Side-chain replacements in a nanobody against a cold-shock protein

The target is a cold-shock protein from Alphaproteobacteria: MYGKITKFRPDLGYGVISAENGRKYRFAKGQILNSADPLIGEGVDFELVASRPAQIIMMAGSPWTAFGGAR

The starting nanobody, numbered sequentially like the target, is: EVQLVESGGGVVQPGGSLRLSCAASGFTLRHYFMYWYRQAAGIERELIASINHRGSTKKVDSVKGRFTISRDNSENTMYLQMNSLRAEDTGLYYCARNKEVTNDPDLRNFYWGQGTLVTVSS

The predicted pose of the binder on its target:
């Protein structure tokens, strides 16, 4: 499931994912598998387990974008 | 400690095949986007292929149909199968992982292996 990080409190280590299904999910920074620091406005891919986000992958930082600029 | 170790390079004739390996340690490879770069003499290091966390792949047009990127999650290892090799494929091949997830694709923001040399010559 895809979404965006729309809020993040670095001091508290919690944030909010606004998902493509129109719902919002609270997440803890430690649930992110490929980054320590979430980027507000960036995309995520995640699973729902018992209606809570799990296996959160940040999708920012692709060098294909830099390759393209126009790719 | 994040470490990447490339292997499988060598000397082959045009039309030959090689399989490169990238053994990863200090992190779980399938959680990250992983990349293959190559560098020929006198040319900047270029991205040639990627595999994302779901196993979806991208590659530059010059290697489409000839190179296949894959991984084995149980061995924490990524591969590059290179077929129909050409002289222009000669170079030092690197695997890479982002240090942090950022919007800046600066190559200083990557972990690199030492590279493995591929030479395609008659």

All structures and effects described here are model predictions, untested by experiment.

In the binder's CDR3, V101 rests against target N34, S35, M58 and A60, while N103 grazes target E42, A60 and G61. Does changing V to H at position 101 and N to E at position 103 disrupt association with the target? Yes, predicted association is severely disrupted, and the parent sequence stays. The mutant has no reliable bound model. Histidine may fit poorly where valine sits, or glutamate may repel target E42.

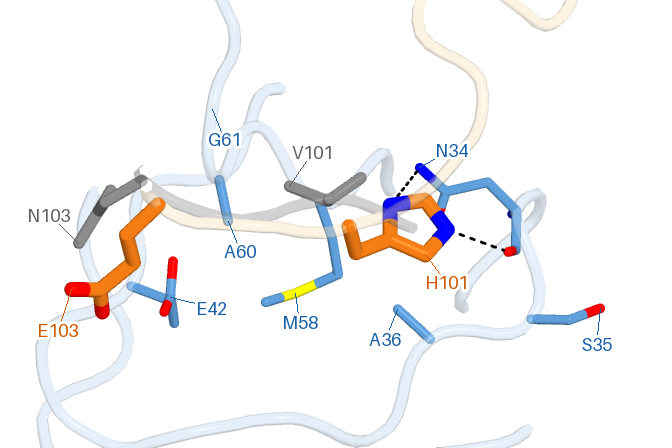
V to H at 101 and N to E at 103, with old side chains gray, new ones orange, and target residues including N34, E42 and M58 blue. Only one of the repeated predictions is pictured each time, with dashes for its possible hydrogen bonds; the description keeps to bonds found in a majority of the models.

Binder F33, in CDR1, lies against target M59. Might the mutant with F to Y at position 33 be expected to bind more poorly? Yes, much poorer binding is expected, and the replacement is dropped. No convincing complex emerges, perhaps because the added hydroxyl finds neither room nor a partner.

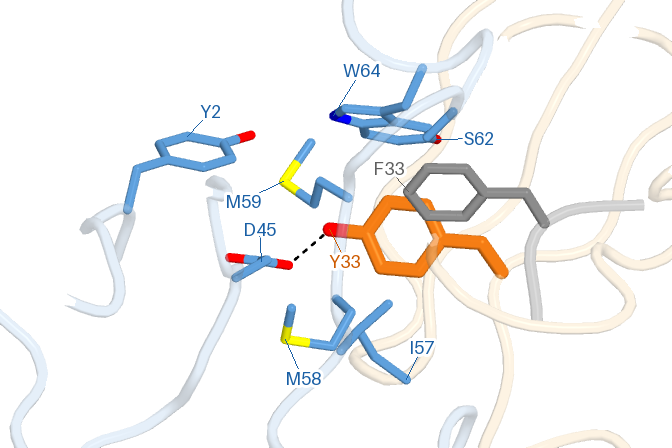
F to Y at 33, near target I57, M58, M59 and S62.

Binder Y35, also in CDR1, touches target P63. With Y to I at position 35, would you call the result a stronger or weaker binder? Weaker, by prediction, so tyrosine stays. The mutant's placement is uncertain, but a short, branched side chain plausibly cannot reach as far as the ring.

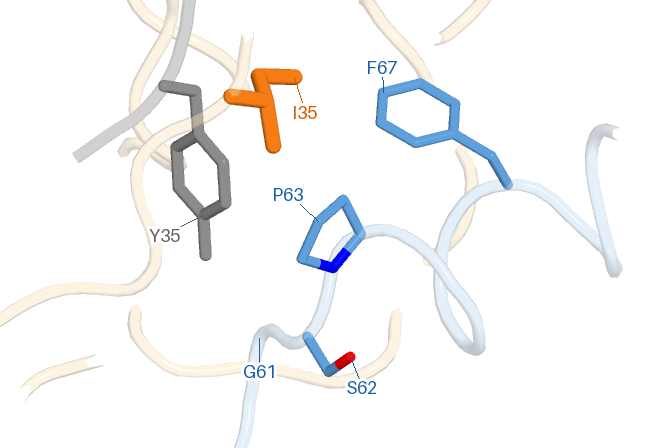
Y to I at 35, beside target G61, S62, P63 and F67.

Binder H53, in CDR2, hydrogen-bonds to target D45 and touches I57 and M59, while binder V101 meets the target loops around N34 and M58. Is H to G at position 53 with V to Y at position 101 deleterious to binding? Yes, it is predicted to be highly deleterious, and neither is kept. No dependable complex is modelled. Glycine removes the histidine's side-chain contacts and tyrosine may crowd the valine's site, so either could be responsible.

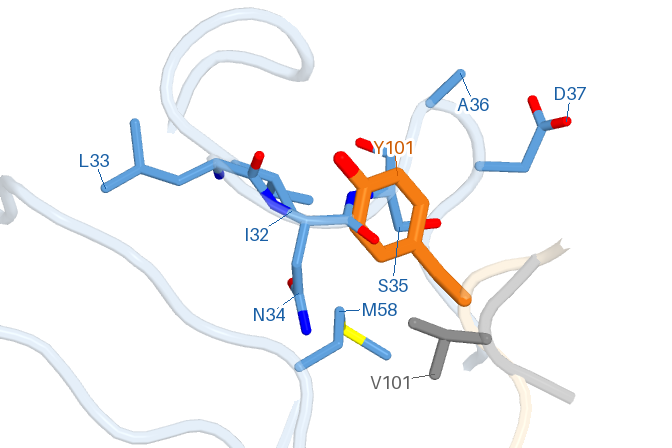
V to Y at 101, overlaid on the parent's pose near target N34, S35 and M58.

Binder Y35 contacts target P63, whereas P105 in CDR3 has no regular partner. Does changing Y to L at position 35 and P to V at position 105 disrupt association? Yes, computed association is disrupted, and the parent sequence stands. The mutant cannot be placed with confidence. Its resemblance to the isoleucine mutant points to the lost tyrosine, though valine may contribute.

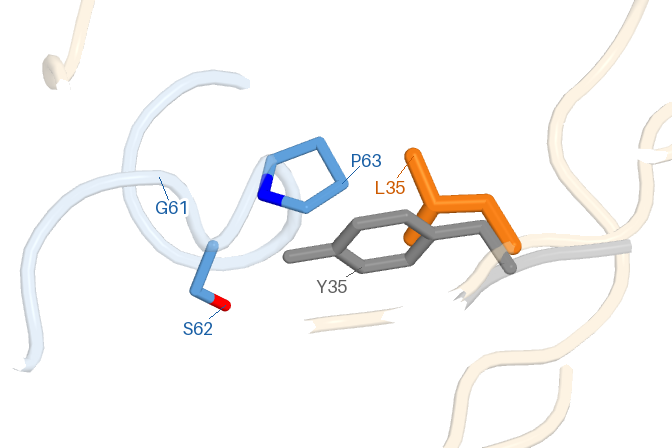
Y to L at 35, with target G61, S62 and P63.

Binder S50, in CDR2, lies against target W64, and T102, in CDR3, shares a backbone hydrogen bond with target G61. Might S to T at position 50 with T to D at position 102 be expected to give poorer binding? Yes, far poorer binding is expected, and both are discarded. With no trustworthy complex, the cause is open: the extra methyl might crowd W64, or aspartate might unsettle the backbone pairing.

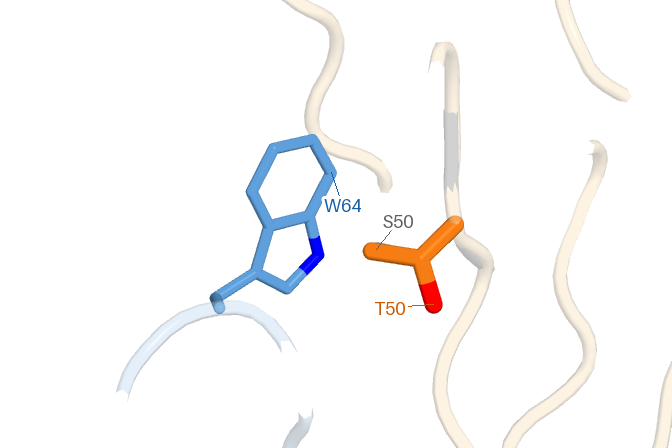
S to T at 50, overlaid on the parent's pose beside target W64.

Binder N52, in CDR2, makes no lasting contact, and N98, in CDR3, only brushes target G61. Given N to D at position 52 and N to L at position 98, would you call the result stronger or weaker? Stronger, in the prediction, and this mutant becomes the parent sequence. D52 meets target P63, L98 lightly touches target A60 and G61, and binder V101 reaches target L39. Binder F33 now lies along target I57 through P63, and Y35 hydrogen-bonds to the G61 backbone. The pair may help seat this target loop, although neither replacement can be credited alone.

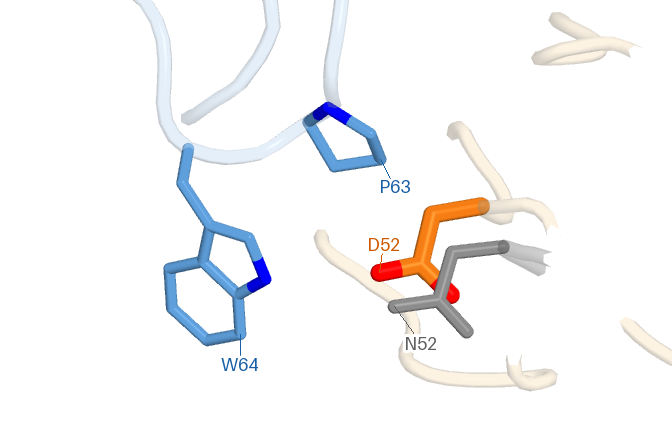
N to D at 52, near target P63 and W64.

Binder F33 thus covers a long stretch of target loop, while Y35 bonds to target G61. Is F to H at position 33 with Y to F at position 35 deleterious? Yes, predicted binding suffers greatly, and the pair is rejected. H33 only skims target M59, G61 and S62, and F35 touches P63 without the hydrogen bond. Both the more polar ring at 33 and the missing hydroxyl at 35 probably cost something.

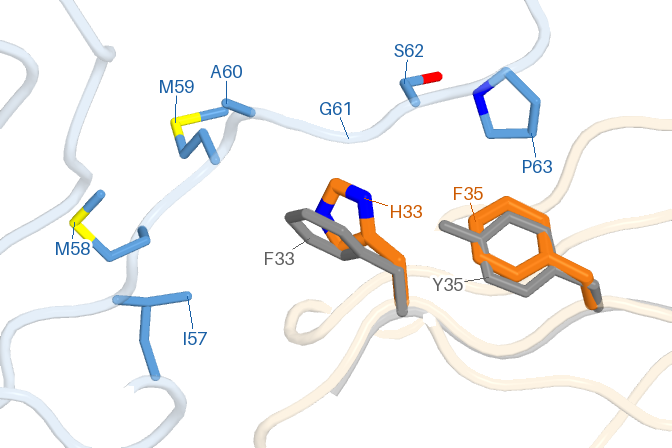
F to H at 33 and Y to F at 35, along target I57 through P63.

In CDR2, binder S50 now sits against target P63, which S56 just reaches. Does changing S to Q at position 50 and S to I at position 56 disrupt association? Yes, modelled association is disrupted, so both serines remain. Q50 hydrogen-bonds to target S62 and leans on W64, I56 has no consistent contact, and binder E100 is no longer near the like-charged target D37. These seemingly helpful changes do not explain the decline, though the lost P63 contacts may matter.

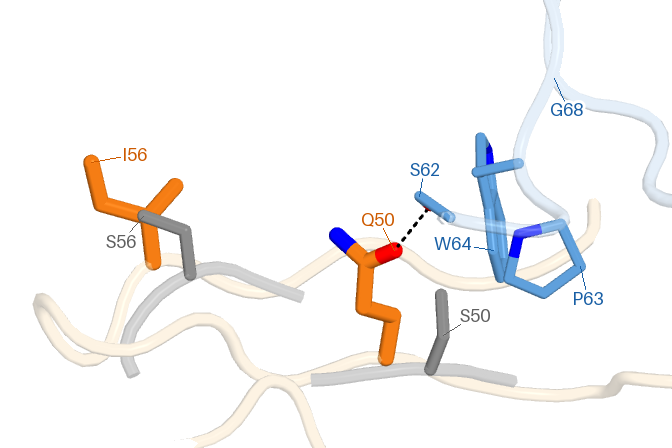
S to Q at 50 and S to I at 56, with target S62, P63 and W64.

Binder Y35 bonds to the target's G61 backbone, and I51, in CDR2, grazes target P63. Might the mutant with Y to M at position 35 and I to V at position 51 bind more poorly? Yes, much poorer binding is expected, and the parent sequence is retained. M35 touches P63 but loses the hydrogen bond, and V51 has no stable contact. Binder H31 gains contacts with target N34 and I57, while binder V101 leaves L39 and E100 parts from D37. The missing tyrosine hydroxyl is again a likely cause.

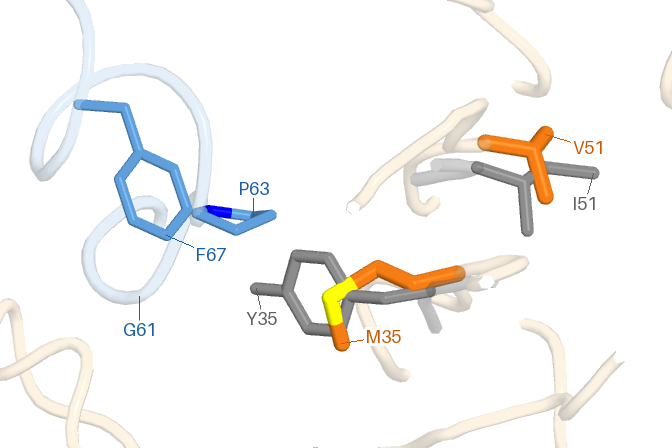
Y to M at 35 and I to V at 51, near target G61, P63 and F67.

Binder F33 spans target I57 through P63, and binder T102 pairs with the backbone of G61. With F to N at position 33 and T to D at position 102, would you call the binder stronger or weaker? Far weaker, as computed, and neither is carried forward. No reliable arrangement is found. Small, polar asparagine probably cannot substitute for the ring, but aspartate at 102 also appears in an earlier poor mutant.

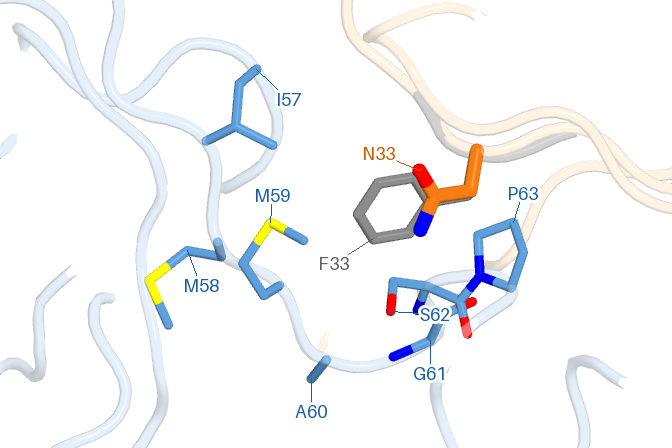
F to N at 33, overlaid on the parent's pose along target I57 through P63.

Is F to L at position 33 alone, where the binder's ring covers that same target stretch, deleterious to binding? Yes, strongly deleterious in the model, so phenylalanine stays. L33 makes only glancing contact with target M58 and M59, and separating binder E100 from target D37 does not compensate. Taken with the tyrosine, histidine and asparagine mutants, this suggests that the site needs a flat, wholly nonpolar ring.

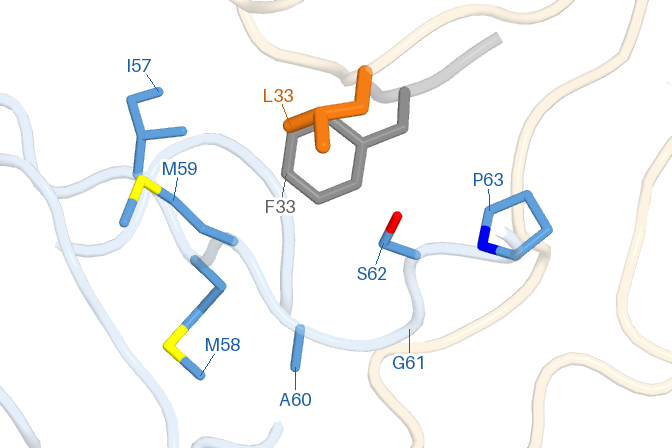
F to L at 33, facing target I57 through P63.

Binder P105, in CDR3, still has no persistent target contact. Does P to E at position 105 disrupt association? No, association is predicted to be promoted, and E105 joins the parent sequence. It brushes T65 and A66 in the target helix, while binder V101 loses its contact with target L39. Such light contacts hardly explain the gain. Removing proline may let CDR3 settle better, a benefit that losing Y35 could have masked in the earlier mutant with valine here.

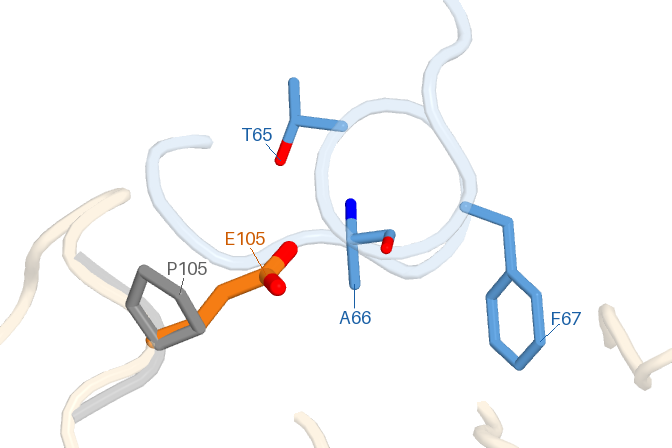
P to E at 105, beside target T65, A66 and F67.

Binder Y32, in CDR1, rests on target N34, and binder H53 engages D45, I57 and M59. Might Y to F at position 32 with H to G at position 53 be expected to bind more poorly? Yes, a large loss is expected, and neither is adopted. The bound geometry is uncertain. Both mutants with glycine at 53 fare very badly, which implicates the lost histidine without isolating it.

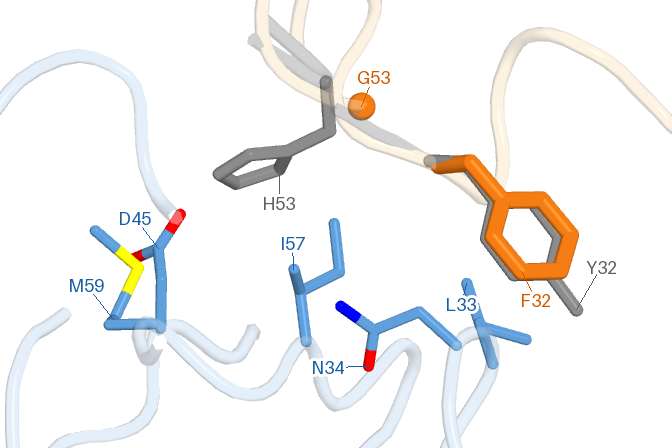
H to G at 53 and Y to F at 32, with target N34, D45, I57 and M59.

Binder R54, in CDR2, forms a salt bridge with D45 on a target strand, and binder E105 skims T65 and A66. After R to H at position 54 and E to M at position 105, would you call the binder stronger or weaker? Stronger, according to the prediction, and both enter the parent sequence. H54 hydrogen-bonds to D45, and M105 just touches A66. Evidently neither the salt bridge nor a negative charge at 105 is essential, but the contacts do not reveal which replacement helps.

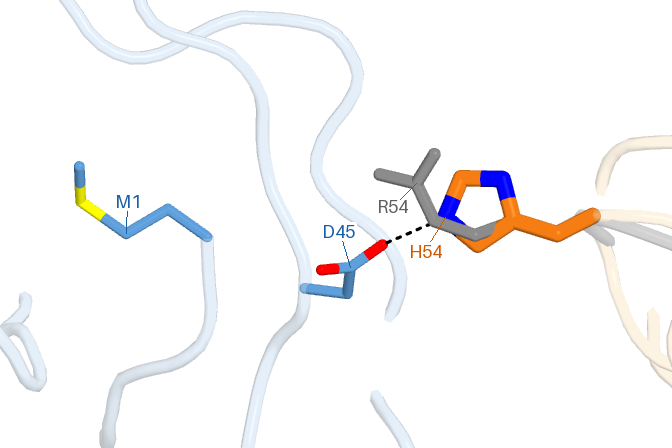
R to H at 54, near target M1 and D45.

Binder K58, in CDR2, lies against P63, W64 and F67 of the target helix. Is K to E at position 58 deleterious to binding? No, it is predicted to be about neutral, and the parent sequence keeps lysine. E58 touches the same residues, suggesting that the side chain's carbon stem matters more here than its charge.

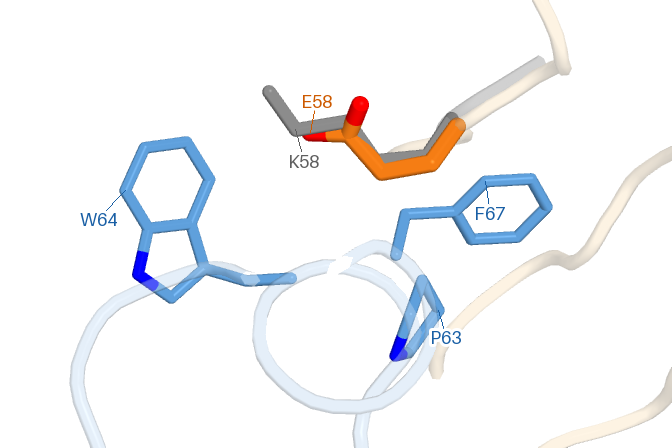
K to E at 58, against target P63, W64 and F67.

The best design overall carries D52, H54, L98 and M105, and its predicted binding ranks far above that of the start: EVQLVESGGGVVQPGGSLRLSCAASGFTLRHYFMYWYRQAAGIERELIASIDHHGSTKKVDSVKGRFTISRDNSENTMYLQMNSLRAEDTGLYYCARLKEVTNDMDLRNFYWGQGTLVTVSS

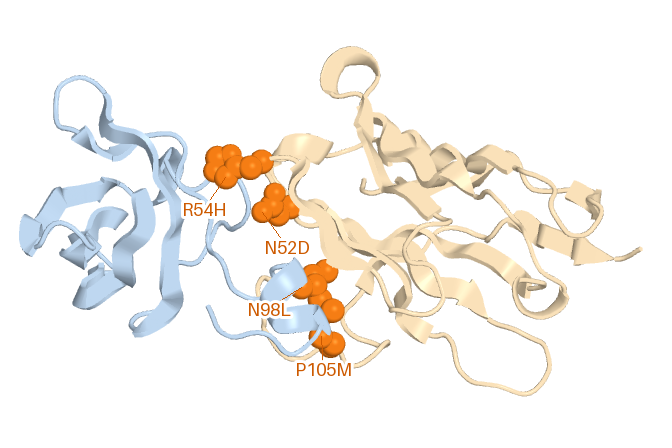
The final complex, with the target pale blue, the binder pale orange and side chains that differ from the start as orange spheres.

The predictions favor a binder that holds the target from the loop at I57 into the helix ending at F67. Binder position 33 calls for phenylalanine along that loop, and position 35 for tyrosine, whose hydroxyl can bond to the G61 backbone. In CDR3, the favored design keeps compact V101 between target loops, T102 paired with G61, and N103 hydrogen-bonded to G61 and T65. Histidines at binder positions 53 and 54 supply hydrogen bonds to target D45, while small S50, D52, K58 and the framework's L47 and V60 cover the helix.

The models tolerate either charge at binder position 58 and favor designs with glutamate or methionine instead of proline at 105. They argue most clearly against replacing F33 or Y35. Glycine at 53, large rings at 101, aspartate at 102, glutamate at 103 and bigger side chains at 50 also look best avoided, though that evidence comes only from paired replacements.